# A nanobody against 2-C-methyl-D-erythritol 2,4-cyclodiphosphate synthase

An aspartate in a loop just past the end of a helix is the landmark of this site on 2-C-methyl-D-erythritol 2,4-cyclodiphosphate synthase from *Anaplasma phagocytophilum*. All three CDRs of the starting nanobody touch it. Every structure and effect described here is computed, and none rests on a binding measurement.

Target sequence: MGYLGMPFRVGMGFDVHRFTESREEGQYIPICGIKVAHTQGIVAHSDGDVALHALTDALLGCMGEGSIGQHFPNSDPQWKNASSSYFLLEAQKKAAAKSYAILNFDVTIVCEQPKIMPHVPKMKEFLSKLLDVDVSQMNIKAVTTEKLGFLGRGEGIAAHAVLMCYRV

Starting binder: QVQLVESGGGLVQPGGSLRLSCAASGFTFDSEDIRRMGWFRQAPGQGLEAVAAIIQTGGIAYYADSVKGRFTISRDNSKNTLYLQMNSLRAEDTAVYYCAAATESINGLFSGFDYWGQGTLVTVSS

A model of the two together, with the target as the first chain:
């Protein structure tokens, strides 16, 4: 039984990555597990999937386990180019060890480019298979900052995630 | 035709151990159609109780509080077999144990199980 007899915990995550300064044709960046065409790359130690990182942090947050950087430090070379799906699955494993499963989550991706919404159906399908949750347990949406600030200038991409777990 | 067949049940003394097996045929555990495998049990006069589940991706396992730390769910894809290792058995673990498979992701970890075995009896008694 959870806190005060309530079997729920909530966590949130936020992540941001800078785009590379160089522009190249034929590039793809990973967003929510999907390769999305964009002329700039992501500056990151891992594969730089900002949405999966935010979800990882949200799941760790549900468990009081800190953040992705505490568990998978940039200083550790074993995480160079590592798949962000691995980090998310490890966070899910930590939740399961405490007898918590994912109930639902909501992801907001913030960027002027690339356009996200055409890819959302495949992103949901990917996450459904990865985490073993139904597509009705998730939401993925995108906004801009109306050209305000570093996100509005196209300098990078950010993601927010809110995730609820329930006691098994 | 999908079929799940449990084995390994029997009589064991309190504090003892038992390993249940569930052989699957008509599908494979790494099939796209299988999301979870699980163990359930039903004690005499009681409702069905979830015991453990293992999800396909990552092999992440979940346990009911009553068995956590004592029972381990696992699978061997090469043998298409699900296992339940039961240690430190207690009288209240006496039940018919069922293997089950879920073909869909739905709300609730222990929901949406479509295929069921016939069960194997475990009796924990002096």
């Amino acid at each position: 039984m959870g806190y005060l007899g309530m079997p729920f915990r909530v966590g949130m995550g936020f992540d941001v990555h800078r785009f590379t300064e160089s522009r190249e044709e034929g590039q793809y960046i990973p967003i929510c597990g999907i390769k999305v065409a964009h002329t700039q790359g992501i500056v990151a130690h891992s594969d730089g999937d900002v949405a999966l990182h935010a979800l990882t942090d949200a799941l760790l947050g549900c468990m009081g386990e800190g953040s992705i950087g505490q568990h998978f430090p940039n200083s550790d070379p074993q995480w160079k180019n590592a798949s962000s799906s691995y980090f998310l699955l490890e966070a899910q494993k930590k939740a399961a060890a405490k007898s918590y499963a994912i109930l639902n989550f909501d992801v907001t991706i913030v960027c002027e480019q690339p356009k996200i919404m055409p890819h959302v159906p495949k992103m949901k399908e990917f996450l459904s298979k990865l985490l073993d949750v139904d597509v009705s347990q998730m939401n993925i949406k995108a906004v801009t900052t109306e050209k305000l600030g570093f996100l509005g200038r196209g300098e990078g991409i950010a993601a927010h995630a809110v995730l609820m777990c329930y006691r098994v | 035709q999908v079929q799940l067949v449990e084995s390994g049940g029997g009589l064991v003394q309190p504090g003892g151990s038992l390993r249940l097996s569930c052989a699957a045929s008509g599908f494979t555990f790494d099939s796209e159609d299988i999301r979870r495998m699980g163990w359930f049990r039903q004690a005499p006069g009681q409702g069905l109780e979830a015991v453990a589940a293992i999800i396909q991706t990552g092999g992440i396992a979940y346990y009911a509080d009553s068995v956590k730390g004592r029972f381990t769910i696992s699978r061997d894809n090469s043998k298409n077999t699900l296992y339940l290792q039961m240690n430190s058995l207690r009288a209240e673990d006496t039940a018919v144990y069922y293997c089950a498979a879920a073909t869909e992701s739905i709300n609730g970890l222990f929901s949406g199980f479509d295929y069921w075995g016939q069960g194997t009896l475990v009796t924990v008694s002096s």

Numbering runs sequentially along each chain, without an antibody scheme, which makes the aspartate Asp132. Each variant is built on the current lead, initially the starting binder, and compared with it.

## Around the target's Asp132

We begin with Ser105Arg in CDR3. The serine hydrogen-bonds to target Asp132 and lies against Val133 and Asp134. The change is expected to hurt. Arg105 forms a salt bridge with Asp132, but binder Arg36 loses its own, and binder Arg35 lets go of the target's Ser128 backbone. The new arginine probably displaces an existing partner of the carboxylate.

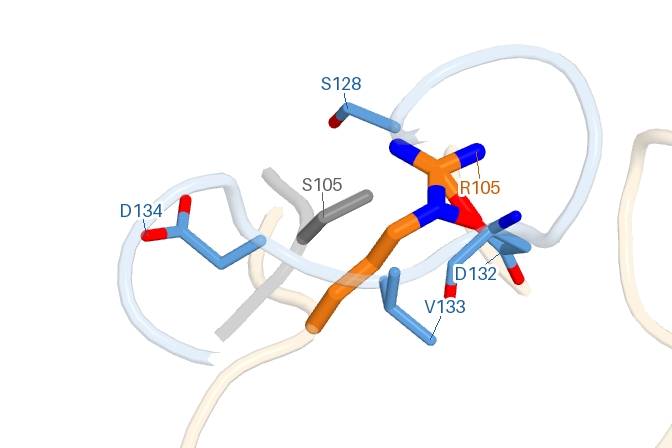
Ser105Arg beside target Ser128 and Asp132 to Asp134, with the old side chain gray, the new one orange and target residues blue. Throughout, dashed lines are the polar contacts of just the one model drawn; a bond that most other predictions lack is treated as absent in the text.

Arg35His + Ile55Leu + Ser105Lys alters the same serine, the CDR1 arginine bonded to target Ser128, and a CDR2 isoleucine resting on Asp132. The modelled interface is about as good as before, and the lead stays. Lys105 pairs with Asp132 and hydrogen-bonds to Ser128, Leu55 still rests on Asp132, and His35 only grazes it. Binder Arg36 keeps its salt bridge this time, and the lysine may simply make up for the missing Arg35.

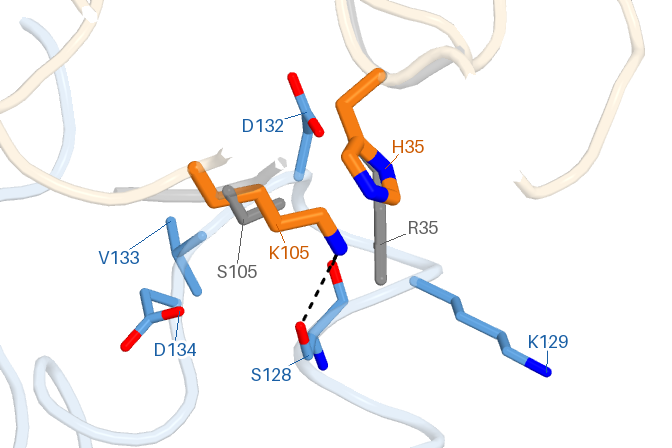
Ser105Lys and Arg35His near target Ser128, Lys129 and Asp132.

In Thr57Ile + Ser105Tyr + Asn107His, the serine goes along with a threonine that touches target Leu89 and Leu130 and bonds to the Lys129 backbone, and an asparagine lying against Gln137. Predicted binding is essentially unchanged, so nothing is kept. Ile57 contacts Lys129 and Leu130, Tyr105 reaches Asp134 and Gln137, and His107 finds no lasting partner. A new salt bridge from binder Arg35 to Asp132 may offset the contacts lost at binder Leu109.

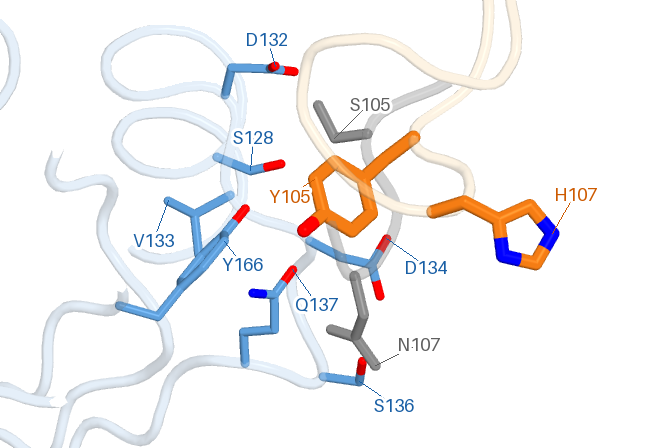
Ser105Tyr and Asn107His with target Asp132, Asp134 and Gln137.

Ile55Val + Ile60Asn + Ser105Phe replaces both the isoleucine and the serine at Asp132, plus an isoleucine lying on target Gln92 and Lys93. This is expected to be a much weaker binder, and it cannot be placed reliably on the target. With no trustworthy contacts, the cause stays open.

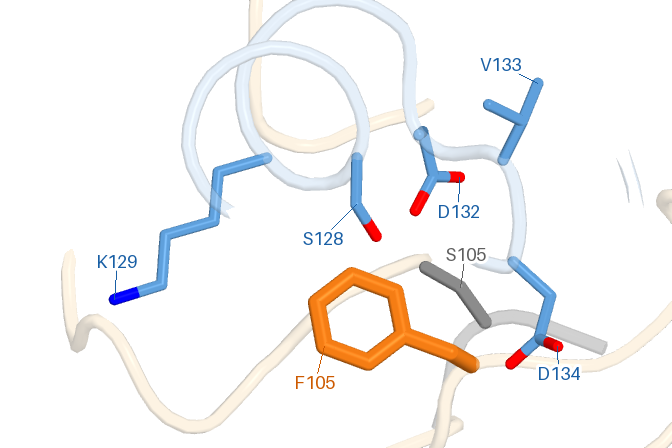
Ser105Phe with target Ser128, Lys129 and Asp132 to Asp134.

Arg35Trp + Arg36Tyr + Ser105Phe puts aromatic rings where the binder had its hydrogen bonds to Ser128 and Asp132 and its salt bridge to Asp132. The modelled interface deteriorates sharply, leaving no dependable pose. Stripping polar partners from a carboxylate is a plausible reason, though the individual changes cannot be separated.

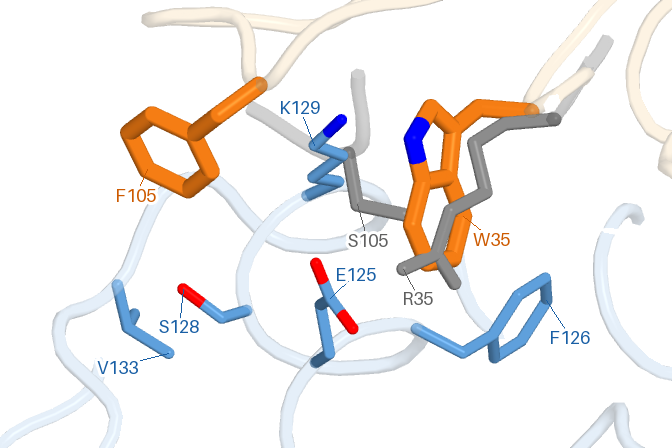
Ser105Phe and Arg35Trp near target Glu125, Ser128 and Lys129, with the old binder superimposed on the new pose.

## The flanks of CDR2

Ile55Arg + Thr57Met + Tyr62Met spans CDR2, from the contacts with Asp132 and the target's leucine pair to a tyrosine seated on target Ala96, Ala101 and Val168. The combination is expected to hurt badly. No convincing complex emerges, so offering Asp132 another positive charge is evidently not enough here.

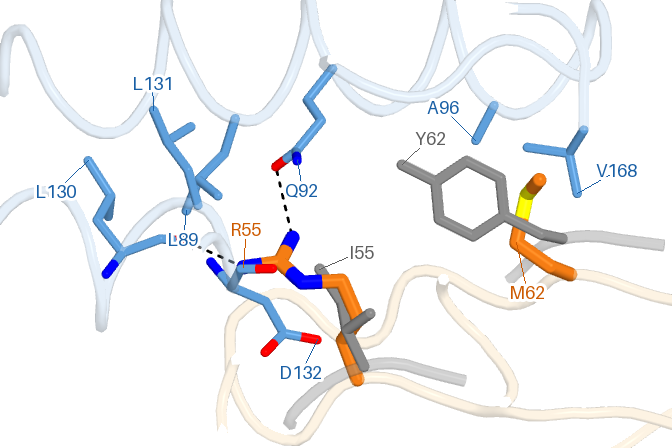
Ile55Arg and Tyr62Met with target Leu89, Ala96, Asp132 and Val168.

Arg36Lys + Ile55Arg + Tyr62Met repeats two of those changes, spares Thr57, and shortens the side chain that pairs with Asp132. Again a far weaker binder is expected, with an uncertain pose. Suspicion falls on the shared changes, perhaps through crowding at position 55 or loss of the ring at 62.

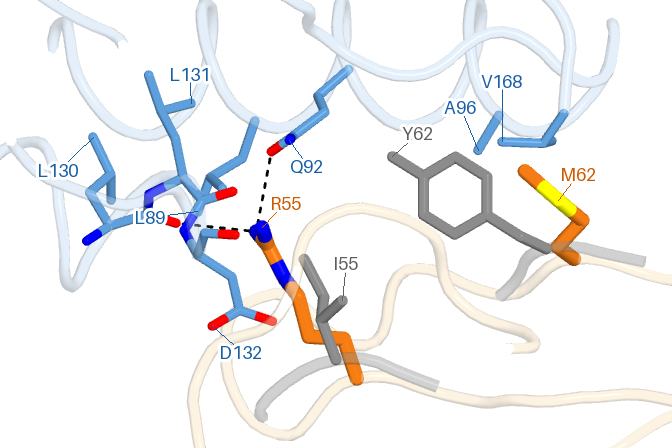
Tyr62Met and Ile55Arg with target Gln92, Ala96, Asp132 and Val168.

## The target's C-terminal strand

Leu109Ile changes a CDR3 residue whose backbone bonds to target Tyr166 and whose side chain touches Val168. The modelled interface improves, and this becomes the current lead. Ile109 keeps the backbone bond and now sits against target Ala101. Branching closer to the main chain may fit better beside that small alanine.

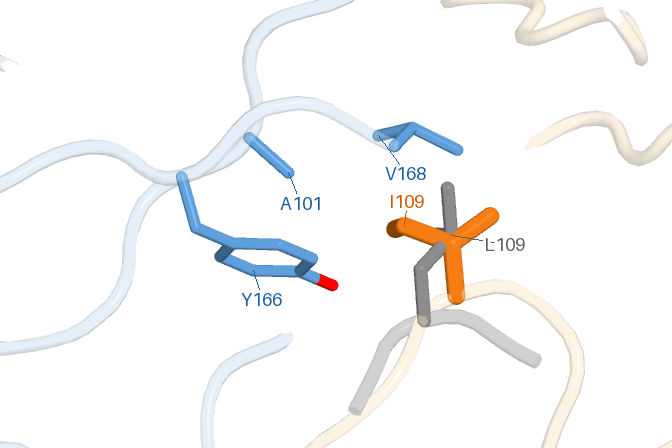
Leu109Ile among target Ala101, Tyr166 and Val168.

## The helices and the adjoining loop

Ile55Tyr + Ile60Asn + Ser105Leu removes the isoleucines on Asp132 and on Gln92 and Lys93, together with the serine hydroxyl bonded to Asp132. It is expected to be a weaker binder. The nanobody moves to another surface, with all three new residues meeting the target between Thr20 and Tyr28. That move suggests they suit the original site poorly.

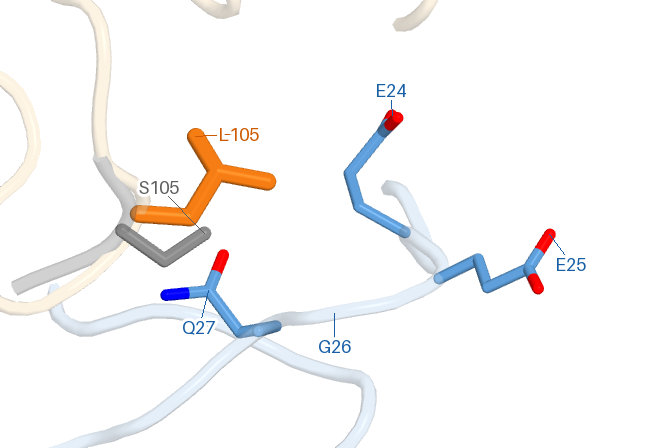
Ser105Leu near target Glu24 to Gln27, with the old binder superimposed on the new pose.

Thr57Trp enlarges the residue that touches target Leu89 and Leu130 and bonds to the Lys129 backbone. It is expected to make little difference and is not kept. The tryptophan gives up those interactions to lie along Lys129, while binder Arg35 gains a salt bridge to target Glu125. The position seems to tolerate bulk without profiting from it.

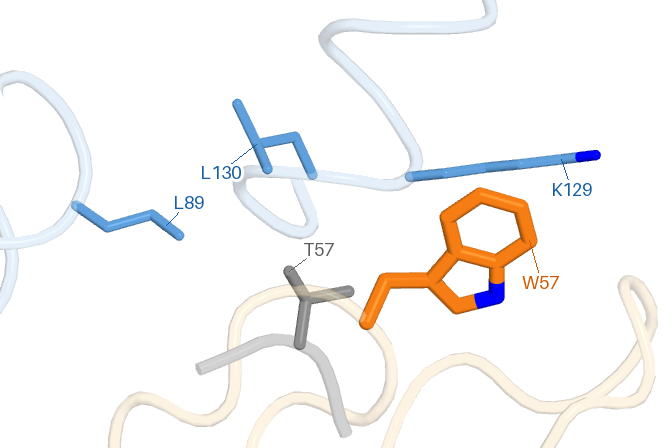
Thr57Trp beside target Leu89, Lys129 and Leu130.

Arg35Asp reverses the charge of a residue that bonds to the target's Ser128 backbone and leans on Lys129. The modelled interface deteriorates severely, and the binder has no reliable placement. Repulsion from target Glu125 and Asp132 is a reasonable inference, since histidine was tolerated here, albeit alongside Lys105.

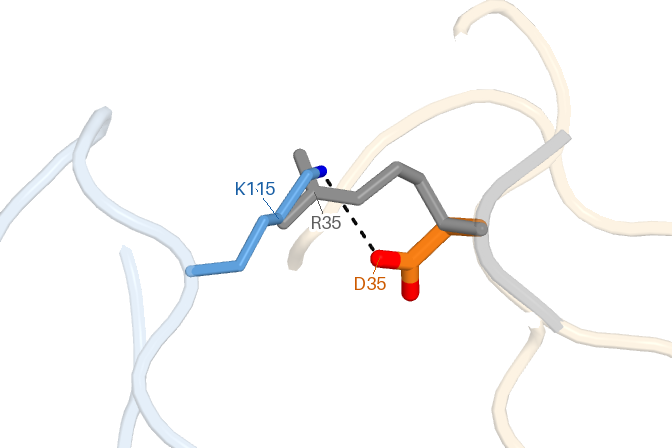
Arg35Asp with target Lys115, the old binder superimposed on the new pose.

Ile55Gln + Thr57Val + Ile60Thr changes the CDR2 residues facing Asp132, the leucine pair, and Gln92 and Lys93, respectively. This is expected to be a much stronger binder and becomes the current lead. Gln55 stays against Asp132 and hydrogen-bonds to Gln92, Val57 covers Leu89 and Leu130, and Thr60 keeps the isoleucine's neighbours. The backbone of binder Gly58 also gains a bond to Lys93. The likely gain is better matching, with polar groups facing polar ones and valine facing leucines, but no single change can take the credit.

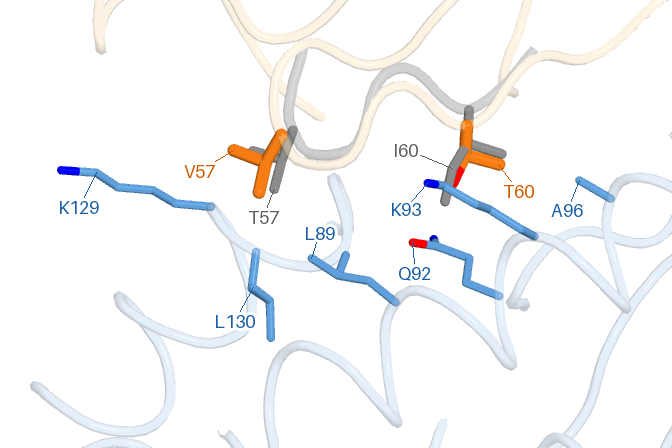
Ile60Thr and Thr57Val against target Leu89, Gln92, Lys93 and Leu130.

## The rim near the target's Gln137

Ala61Thr + Asn107Gly + Ser111Ala works at the periphery: Ala61 just brushes target Ala96, Asn107 lies on Gln137, and Ser111 has no consistent target contact. The set is expected to help slightly and is carried forward. Thr61 remains marginal, and neither Gly107 nor Ala111 holds the target. Binder Arg35 regains its bond to the Ser128 backbone, lost in the preceding variant, and Ser105 touches target Asp134 again. Any benefit is probably indirect, as contacts at the changed positions do not explain it.

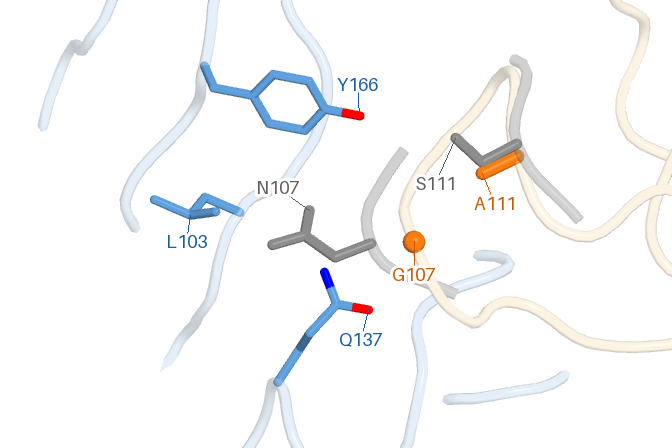
Asn107Gly and Ser111Ala near target Leu103, Gln137 and Tyr166.

## The helix face around the target's Ala96

Thr60Phe puts a ring where threonine meets target Gln92 and Lys93. The change is expected to hurt. Phe60 spreads onto Leu89 and Ala96 as well, but binder Arg35 loses its hold on Ser128 and Lys129, and binder Gln55 loses a bond that the current lead makes to the target's Leu131 backbone. The ring may nudge the binder out of register.

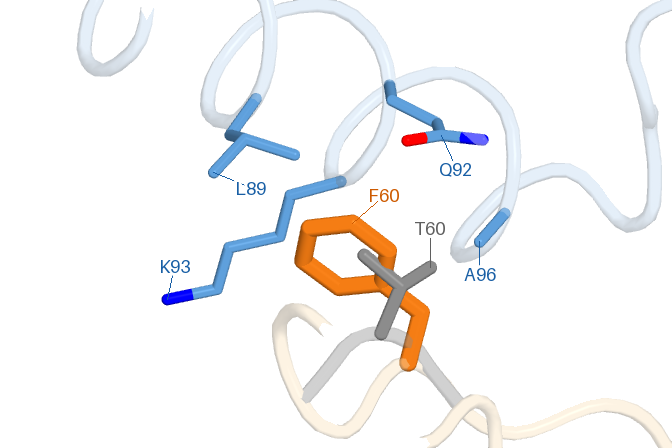
Thr60Phe against target Leu89, Gln92, Lys93 and Ala96.

Tyr62Leu removes the ring covering target Ala96, Ala101 and Val168. The modelled interface deteriorates. Leucine keeps Ala96 and Val168 but trades Ala101 for Ser99, and binder Arg35 and Gly58 lose hydrogen bonds. A broad, flat side chain probably covers these small residues better, which would also fit the variants containing Tyr62Met.

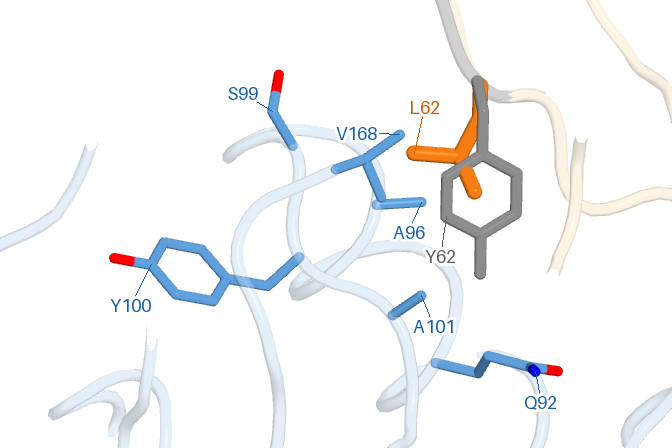
Tyr62Leu with target Ala96, Ser99, Ala101 and Val168.

Thr60Tyr offers a ring with a hydroxyl in place of the threonine on Gln92 and Lys93. A much weaker binder is expected. Tyr60 bonds to the target's Leu89 backbone, but binder Gln55, Val57 and Gly58 lose their links to Leu131, Leu130 and Lys93, respectively. As with phenylalanine, binder Lys68 ends up near the like-charged target Arg167. Bulk here seems to cost more among the neighbours than it earns locally.

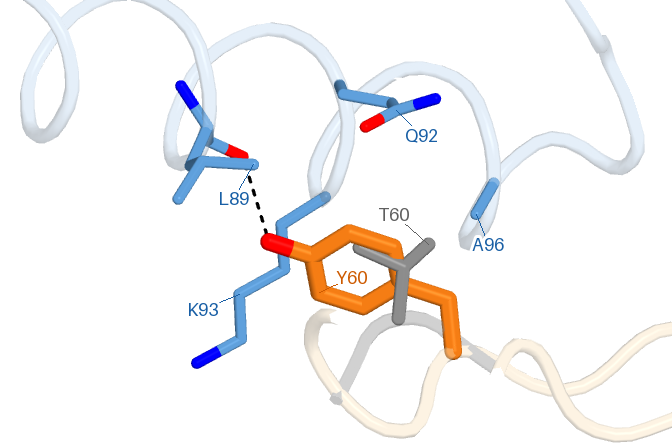
Thr60Tyr against target Leu89, Gln92, Lys93 and Ala96.

## The whole interface

The best design carries Ile55Gln + Thr57Val + Ile60Thr + Ala61Thr + Asn107Gly + Leu109Ile + Ser111Ala. Its interface is confidently modelled, and it is expected to bind much more strongly than the starting nanobody.

Final binder: QVQLVESGGGLVQPGGSLRLSCAASGFTFDSEDIRRMGWFRQAPGQGLEAVAAIQQVGGTTYYADSVKGRFTISRDNSKNTLYLQMNSLRAEDTAVYYCAAATESIGGIFAGFDYWGQGTLVTVSS

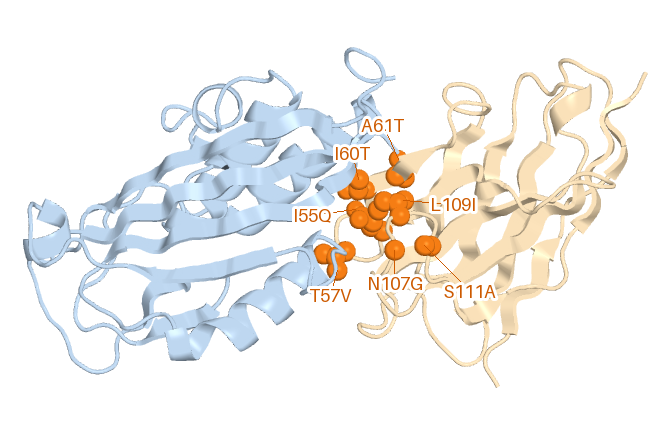
The final complex, with the target pale blue, the binder pale orange and side chains that differ from the start as orange spheres.

The predictions favor a polar collar around target Asp132, made of a salt bridge from binder Arg36 and hydrogen bonds from Ser105 and Gln55, which in the final model also reaches the Leu131 backbone. Beside it, binder Arg35 holds target Ser128, and binder Glu32 pairs with Lys129.

Across the helices and strands, they favor a compact nonpolar residue at binder position 57 against Leu89 and Leu130, a small polar one at 60, and tyrosine at 62. Isoleucine suits position 109, with its backbone bonded to target Tyr166 and its neighbour Phe110 on Val168. Framework Asp65 pairs with target Arg167, and Lys68 bonds to Ala97 and Ser99, though neither is varied here.

They disfavor a negative charge at binder position 35, aromatic rings at 60, leucine at 62 and arginine at 105. Combinations that put arginine at 55, or phenylalanine or leucine at 105, also fare poorly. On this surface, a larger side chain that gains contacts often disturbs those its neighbours already make.